Antibody Fv design against a Morus notabilis disease resistance protein

The target was a disease resistance protein from the mulberry Morus notabilis, possibly a single domain of it, with this sequence: MMECVKAGGFQNLKRLAFICLSGLRKVTVEQGAMPQLQELLLEDCKLLEEVPSGVEFLACLNELHIINMGDQLMSKLDPRSQDSDLSRVKHVPKVYIGPRRG

The site combined a helical stretch, the loop following it and a nearby strand. The starting binder was this antibody Fv: VH: EVQLQQSGAELVKPGSSVKISCKTSGDSSTYYEMNWVKQSHGKSLEWIGNINSSDGKTRYNQKFKGKATLTVDKSSSTAYIQLNSLTSEDSAVYYCARYTFYLYYGKGGAMDYWGQGTTLTVSS VL: DIVMTQSPASLSASVGDTVTITCRASEFIDNFLTWYQQKQGGSPQLLVYAASNLADAVPSRFSGSGSGTQFSLKINRLQPEDFGTYYCQHDGTESFAFGGGTKLEIK

The predicted pose of the binder on its target:
């Protein structure tokens, strides 16, 4: 399953969550989509292959949570690697990656 | 909470082999590497190698290639180190330590959980 | 292979003192430097990661600094529970390397 948020989509949206979407493999955000988005939550989407394409366009994003995700995504999130997908979220002040917090 | 529990102390003869286990308990769905560390009595820590919990890929300190073999059993959340052709130089405390890539809002990783240590004594 | 050179090897100090331990990498390691504390009879415990970030529950009297090849751990107002051995460690994608350790003893 692939999700695409088109340019001009969700102009007033502040928070978005993808939770327990077991078939979700890719998310794409076109430039100009969700311009006011402040919080993005990815949780229990075990087949998601990468951080959402276009996440770097989300200039207002303040919090990103990547919780209990699958190994394919996690293998691209090594902060010691120059090729890490973490470079695409450097603009986000609060990034949590890991298991559920108790 | 996450806990690493190692198998008990071993007293073995030179030339033999030993296998030390490290069982993870608690919620451990995090992607991590299991590291093994040697500490001879009164001496510093030496990194032996690690194994990725997901794909079983290993990395070894060159000093320990041929001495140590790292494996993991995903179904039991248990990592193993096998040490071969033991000599008195192998007598030490052996630790497992989980390397977590992301601590506290993506600021970096560290070995944040350590086992209690397993004392290996190789004696004639 | 990256070599971590830690100094001093041992240090005597009194409760209330401020001490600094240093660690030098043989190559540029950016900020991928970690500090551990090992008390007698115990396993190492995480203190500082990514050169300067305190691990959870670590008192603010501990601080790490440096980047590149030169790093230090500073302990202000030493407490009785701070005596033990301190290790720096480089965490790389291909290998990890520990410093030789610094034994902090009560004077």
């Amino acid at each position: 399953m692939m999700e695409c948020v088109k340019a001009g989509g969700f102009q007033n949206l502040k928070r978005l969550a993808f939770i327990c979407l077991s078939g979700l493999r890719k998310v794409t955000v076109e430039q100009g989509a969700m311009p006011q988005l402040q919080e993005l939550l990815l949780e229990d989407c075990k087949l998601l292959e990468e951080v959402p394409s276009g996440v770097e366009f989300l200039a207002c994003l303040n919090e990103l949570h990547i919780i209990n995700m699958g190994d394919q995504l996690m293998s691209k999130l090594d902060p010691r690697s120059q090729d890490s997908d973490l470079s695409r979220v450097k603009h986000v002040p609060k990034v949590y990656i890991g298991p559920r917090r108790g | 909470e996450v806990q690493l529990q190692q198998s008990g102390a071993e007293l073995v003869k030179p030339g033999s082999s030993v296998k030390i286990s490290c069982k993870t308990s608690g919620d451990s769905s995090t992607y991590y590497e299991m590291n093994w560390v040697k500490q001879s009595h009164g001496k510093s820590l030496e990194w032996i190698g690690n194994i990725n919990s997901s794909d079983g890929k290993t990395r070894y300190n060159q000093k320990f290639k041929g001495k140590a073999t790292l494996t993991v059993d995903k179904s039991s959340s248990t990592a193993y180190i096998q040490l071969n052709s033991l000599t008195s130089e192998d007598s030490a405390v052996y630790y497992c330590a989980r390397y977590t890539f992301y601590l506290y809002y993506g600021k970096g990783g560290a070995m944040d959980y350590w086992g209690q240590g397993t004392t290996l004594t190789v004696s004639s | 292979d990256i070599v971590m050179t830690q100094s001093p090897a041992s240090l005597s100090a009194s409760v209330g003192d401020t001490v600094t331990i240093t660690c030098r990498a043989s190559e540029f390691i950016d900020n991928f430097l970690t500090w551990y504390q090992q008390k007698q009879g115990g396993s190492p415990q995480l203190l500082v990661y990514a050169a300067s970030n305190l691990a959870d529950a670590v008192p603010s009297r501990f601080s790490g600094s440096g980047s590149g090849t030169q790093f230090s751990l500073k302990i202000n107002r030493l407490q009785p529970e701070d005596f033990g051995t301190y290790y720096c460690q480089h965490d790389g994608t291909e290998s990890f390397a520990f410093g030789g350790g610094t034994k902090l003893e009560i004077k």

All structures and binding effects described here came from computational prediction, not from laboratory measurement. Numbering runs sequentially along each chain. Binder residues carry a VH or VL label, and unlabelled residues belong to the target.

At the start, loop residue Arg80 formed a salt bridge with VH Glu33, hydrogen-bonded to the backbone of VL Gly92, and lay against VH Tyr99, VL Phe32 and VL Thr93. VH Phe101 covered Asp78 and Pro79, VH Tyr31 and VH Ser54 met the helix, and VH Tyr105 reached Val95 on the strand. Each mutant was built from and compared with the working design, meaning the best so far.

VH Y102R was predicted to make the binder less potent. The tyrosine, in CDR-H3, had no steady target contact, yet with arginine the Fv could not be placed reliably. No lost contact explained this, though a charge may have suited the largely nonpolar surface nearby poorly.

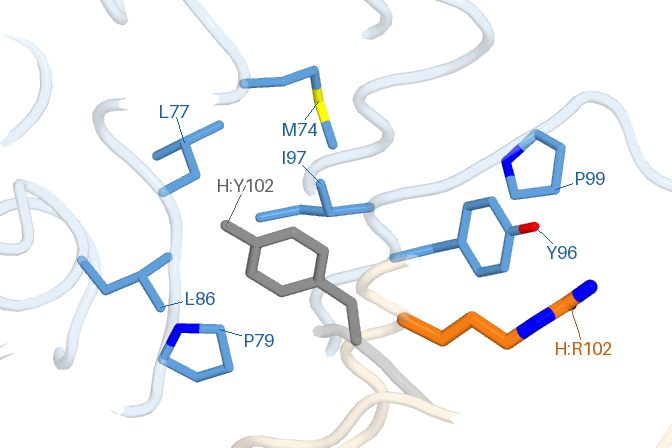
VH Y102R near Met74, Leu77, Pro79 and Ile97, with the old side chain gray, the new one orange and target residues blue. Dashes in these pictures mark polar contacts in a single prediction; the text counts only contacts that most of the models share.

The model suggested that VH S54N + VL D91R left affinity far lower than before. VH Ser54 in CDR-H2 had hydrogen-bonded to Asp71, and VL Asp91 in CDR-L3 had grazed Arg80. The mutant had no dependable binding mode. A disturbed hydrogen bond or a positive charge beside Arg80 could each have been responsible.

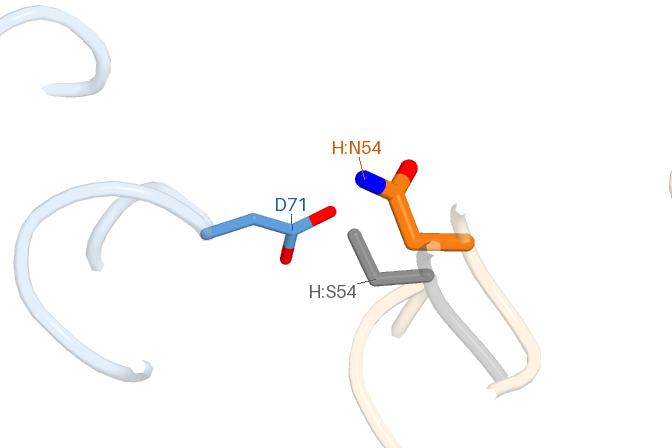
VH S54N beside Asp71, with the mutant laid onto the earlier pose.

The predicted verdict on VH Y102M + G108E was much worse binding. Of these CDR-H3 positions, the first had lacked a steady partner and the second had only brushed Pro79, but the modelled complex became uncertain. Replacing glycine with a larger, charged residue may have crowded the loop, although the substitutions were not separated.

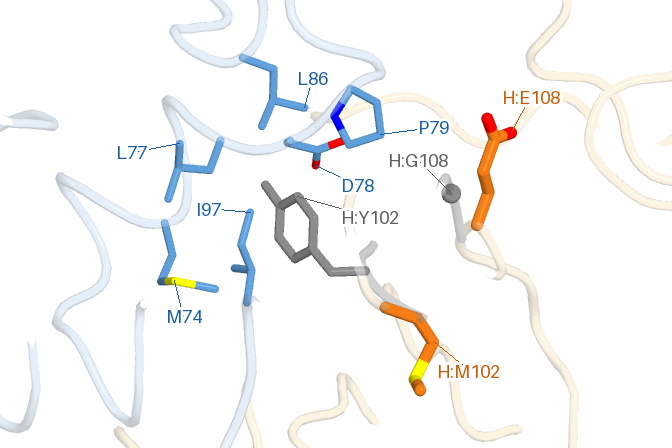
VH Y102M + G108E with Met74, Leu77, Asp78, Pro79 and Ile97.

The binder with VL F32I was a weaker predicted hit than the working design. The CDR-L1 phenylalanine had rested on Pro79 and Arg80, and isoleucine gave no convincing complex. A flat ring probably fitted against proline and arginine better than a branched side chain did.

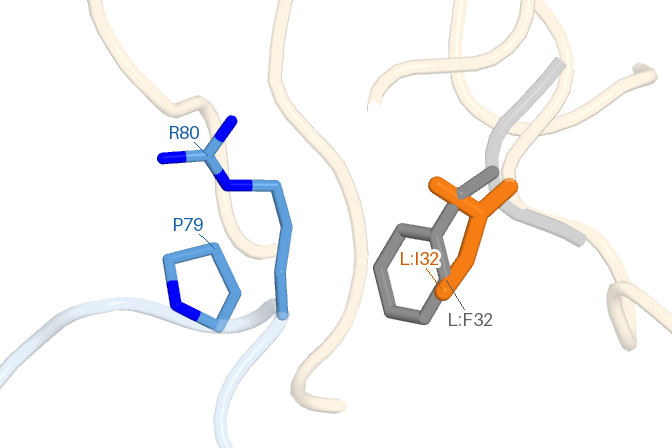
VL F32I with Pro79 and Arg80, overlaid on the earlier pose.

With VH T100W + M111I, modelled engagement of the target intensified. VH Thr100 had made no lasting contact, whereas tryptophan lay against Gly98 and Pro99. Neither residue at VH position 111 held the target. Elsewhere, VH Tyr102 gained a hydrogen bond to the Met74 backbone, and VH Ser54 lost its packing against Asp71. The broad indole ring may have helped settle CDR-H3, but neither substitution was tested alone. Both entered the working design.

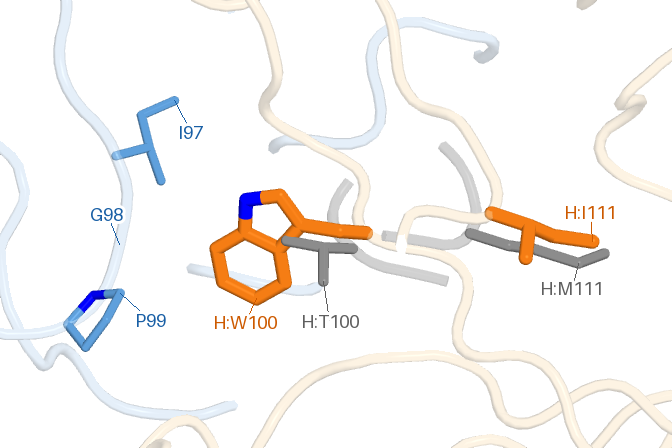
VH T100W + M111I with Ile97, Gly98 and Pro99.

The VH Y99T + G106L change hurt predicted binding badly. VH Tyr99 had flanked Arg80, while VH Gly106 had lightly touched Pro79, Leu86 and Val95. No reliable arrangement remained, perhaps because threonine could not replace the ring beside Arg80, or because leucine was too bulky for its place in CDR-H3.

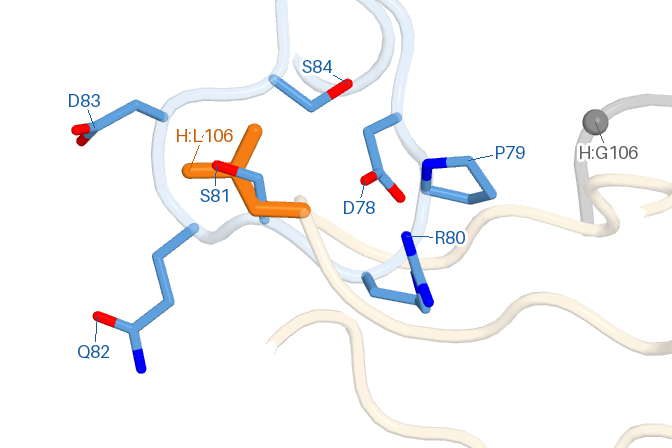
VH G106L with the target stretch from Asp78 to Ser84, overlaid on the earlier pose.

VL D91S alone was predicted to render the binder far less potent. The aspartate had been only marginally in touch with Arg80, yet serine left the Fv without a clear placement. Some charge attraction may have been lost, but so slight a contact did not explain the size of the drop.

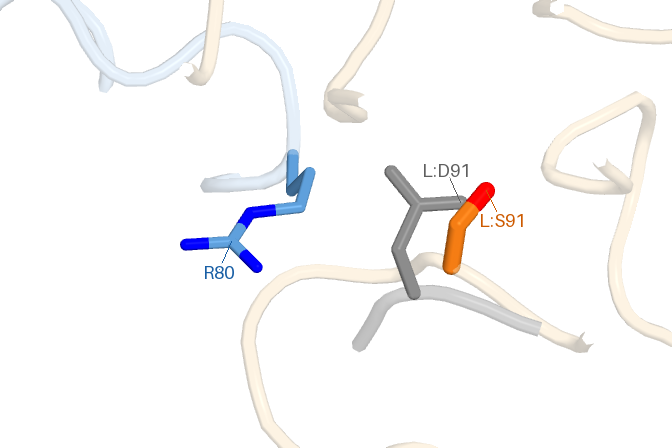
VL D91S beside Arg80, overlaid on the earlier pose.

According to the model, VH E33G + VH Y99K + VL D91G left affinity much lower. The mutant removed the salt bridge, the aromatic packing and a nearby acid from Arg80, added a positive lysine, and produced no trustworthy complex. Any relief of the repulsion between VH Glu33 and Asp78 apparently failed to compensate.

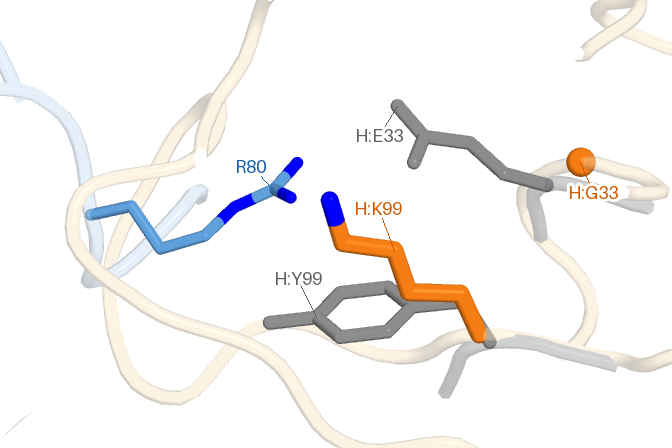
VH E33G + Y99K around Arg80, overlaid on the earlier pose.

For VH Y99L + Y105L, the computed verdict was sharply worsened binding. The tyrosines had leaned on Arg80 and Val95 respectively, and with leucines the binding mode was unresolved. Leucine kept nonpolar character but presumably lacked the reach or flat face needed at one or both positions.

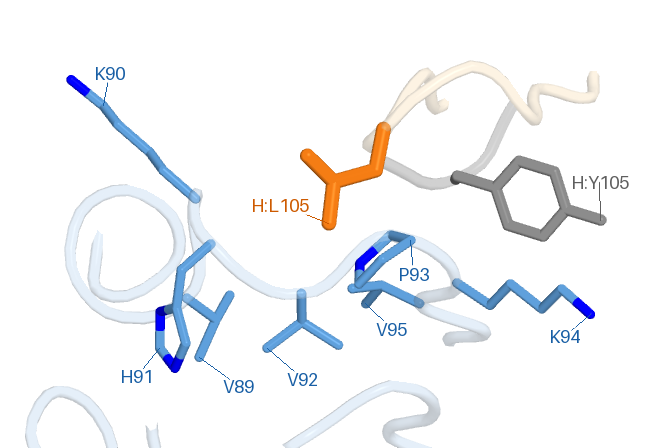
VH Y105L with the target stretch from Val89 to Val95, overlaid on the earlier pose.

The binder carrying VL D91Q + G92D + T93A was modelled as a far weaker hit. All of these CDR-L3 positions had bordered Arg80, with the glycine supplying a backbone hydrogen bond and the threonine packing alongside. The mutant could not be positioned with confidence. Replacing the glycine may have reshaped the turn, while alanine offered less surface.

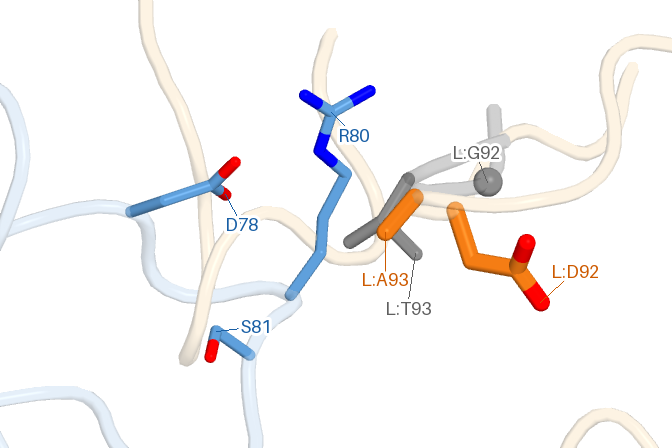
VL G92D + T93A with Asp78, Arg80 and Ser81, overlaid on the earlier pose.

With VH Y31E, predicted engagement faded greatly. The CDR-H1 tyrosine had spread across Asp71, Met74 and Ser75 on the helix, and glutamate yielded no settled complex. It probably both gave up that packing and brought a negative charge close to Asp71.

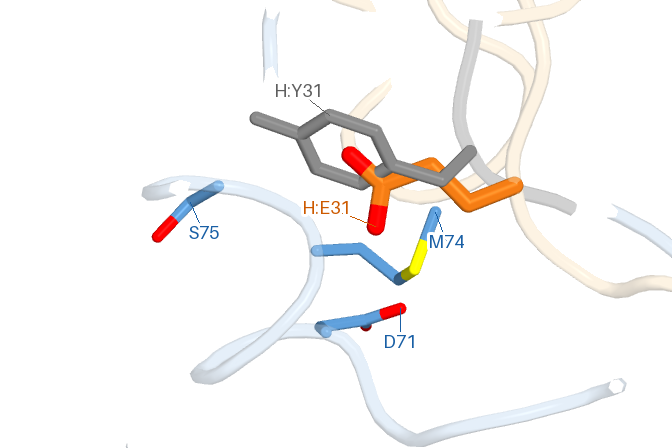
VH Y31E with Asp71, Met74 and Ser75.

The VH Y99Q change was very damaging to computed binding. Tyrosine had lain against Arg80, and glutamine left no credible pose. This single substitution suggested that the ring itself mattered, plausibly through a cation–π interaction, in line with the mutants carrying threonine, lysine or leucine there.

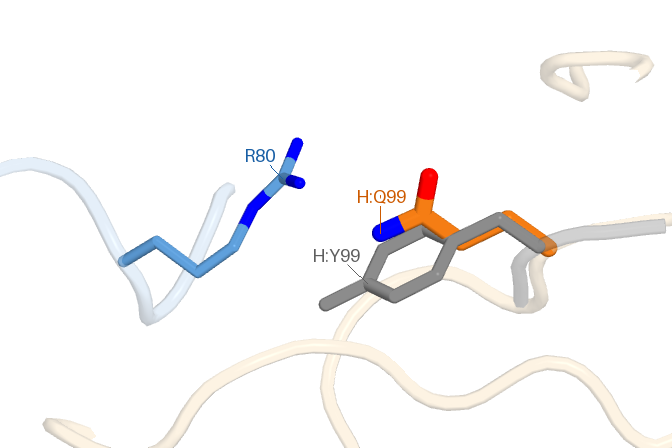
VH Y99Q beside Arg80, overlaid on the earlier pose.

VH E33W + VH G109M + VL T93E was expected to leave the binder much less potent. It removed the salt bridge to Arg80, replaced the threonine against that arginine, and added bulk where glycine had skimmed Pro79. The complex became indeterminate, so a new acid on VL evidently did not offset the other changes.

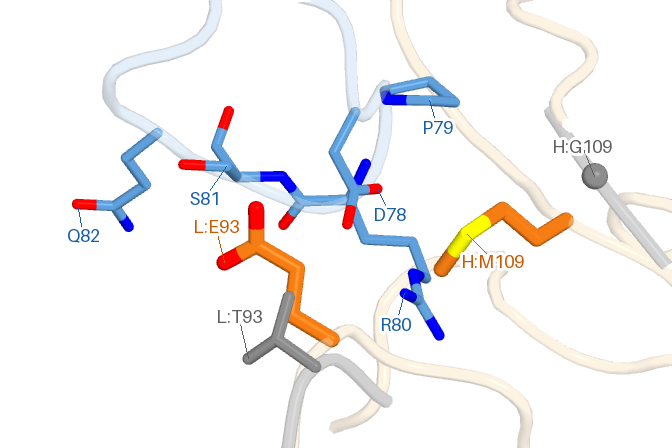
VH G109M + VL T93E with the target stretch from Asp78 to Gln82, overlaid on the earlier pose.

The model suggested that VH Y102F left affinity higher than before. By this stage the tyrosine sat against Met74, Leu77 and Ile97 and hydrogen-bonded to the Met74 backbone. Phenylalanine gave up that bond, kept the packing and also reached Pro79. This nonpolar patch seemed to prefer a ring without the hydroxyl, and the substitution joined the working design.

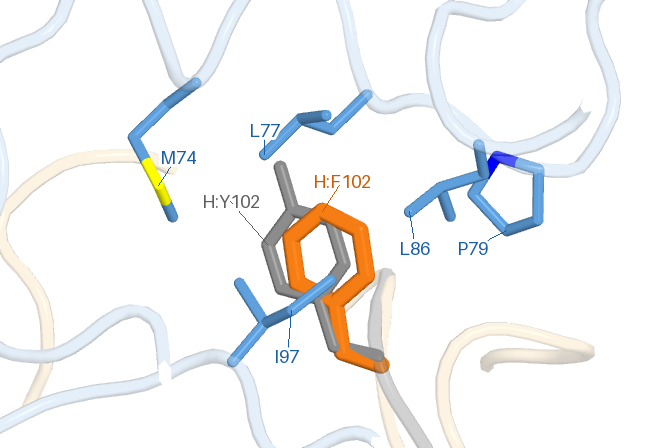
VH Y102F with Met74, Leu77, Pro79, Leu86 and Ile97.

The modelled verdict on VH S28T + VH D55N + VL D91S was far poorer binding. The Fv shifted on the target. VH position 28 traded a faint contact with Pro99 for one with Lys46, VH position 55 still had no steady partner, and VL Ser91 lost touch with Arg80. VH Trp100, VH Phe101 and VH Leu103 picked up Pro99, Arg80 and Leu86 respectively, but VH Phe102 came away from Met74, Leu77 and Pro79. That loss may have outweighed the gains, although the cause of the shift was unclear.

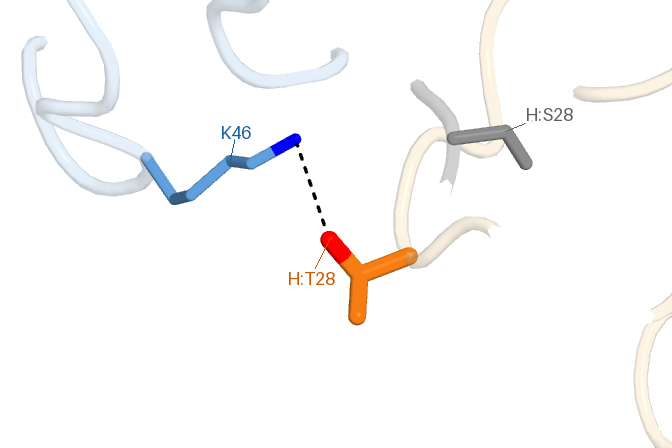
VH S28T near Lys46, with the earlier binder laid onto the new pose.

The binder with VH W100N + VH G106V + VL D91S was a stronger predicted hit. Asparagine gave up the tryptophan's contact with Gly98, and VL Ser91 grazed Arg80 as aspartate had. Valine nestled against Leu86, Val95 and Ile97, where glycine had offered almost nothing. Filling this hydrophobic patch was a plausible source of the gain, though no mutant isolated it. The contacts did not explain why VL D91S was tolerated here. All three substitutions were carried forward.

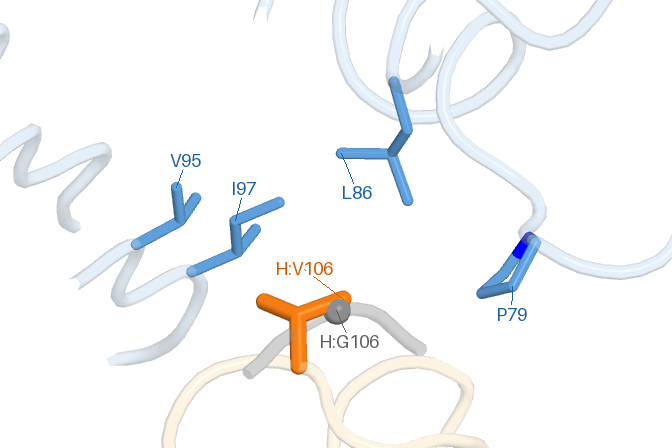
VH G106V with Pro79, Leu86, Val95 and Ile97.

With VH S53P + N100W, computed engagement fell steeply. Neither replaced residue had held the target steadily, yet the mutant had no well-defined placement. Proline may have distorted CDR-H2, or tryptophan, accepted earlier, may no longer have fitted the altered CDR-H3. The working design was unchanged.

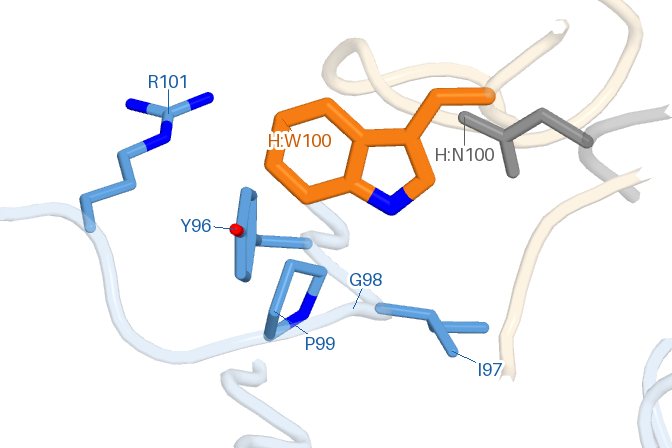
VH N100W with Tyr96, Ile97, Gly98, Pro99 and Arg101.

The best design overall carried VH T100N + Y102F + G106V + M111I and VL D91S. It was predicted to bind far better than the start, with moderate confidence in its interface. Its sequence was: VH: EVQLQQSGAELVKPGSSVKISCKTSGDSSTYYEMNWVKQSHGKSLEWIGNINSSDGKTRYNQKFKGKATLTVDKSSSTAYIQLNSLTSEDSAVYYCARYNFFLYYVKGGAIDYWGQGTTLTVSS VL: DIVMTQSPASLSASVGDTVTITCRASEFIDNFLTWYQQKQGGSPQLLVYAASNLADAVPSRFSGSGSGTQFSLKINRLQPEDFGTYYCQHSGTESFAFGGGTKLEIK

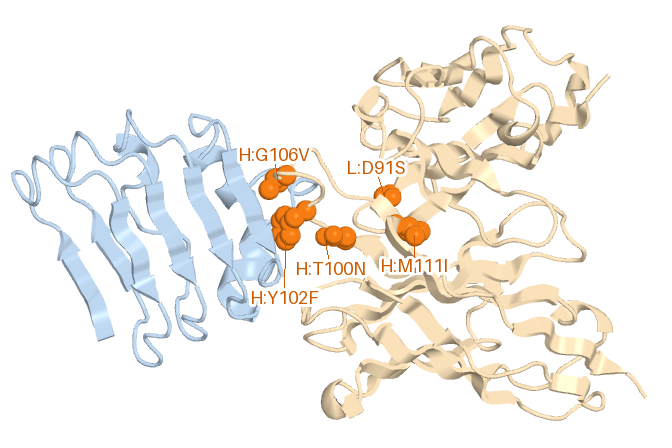
The final complex, with the target pale blue, the binder pale orange and side chains differing from the start as orange spheres.

Taken together, the predictions favored enclosing Arg80 with an acid at VH 33, aromatic rings at VH 99 and VL 32, and the backbone of VL Gly92 beside VL Thr93. Tyrosine suited VH 99, where it also hydrogen-bonded to Arg80 in the final model. On the helix, they favored tyrosine at VH 31 and, less certainly, a small hydrogen-bonding residue at VH 54. The nonpolar surface was best covered by phenylalanine at VH 102, against Met74, Leu77, Pro79 and Ile97. Tyrosine at VH 105, along Lys94 to Tyr96, and compact valine at VH 106 extended that cover, though their support came only from combined mutants.

The predictions disfavored replacing interface rings with charged, polar or aliphatic side chains. Mutants that added positive charge near Arg80, or enlarged VL Gly92, VH Gly108 or VH Gly109, also fared poorly, always alongside other substitutions. VH 100 and VL 91 gave no simple rule, since the same residue at either appeared in both better and worse mutants.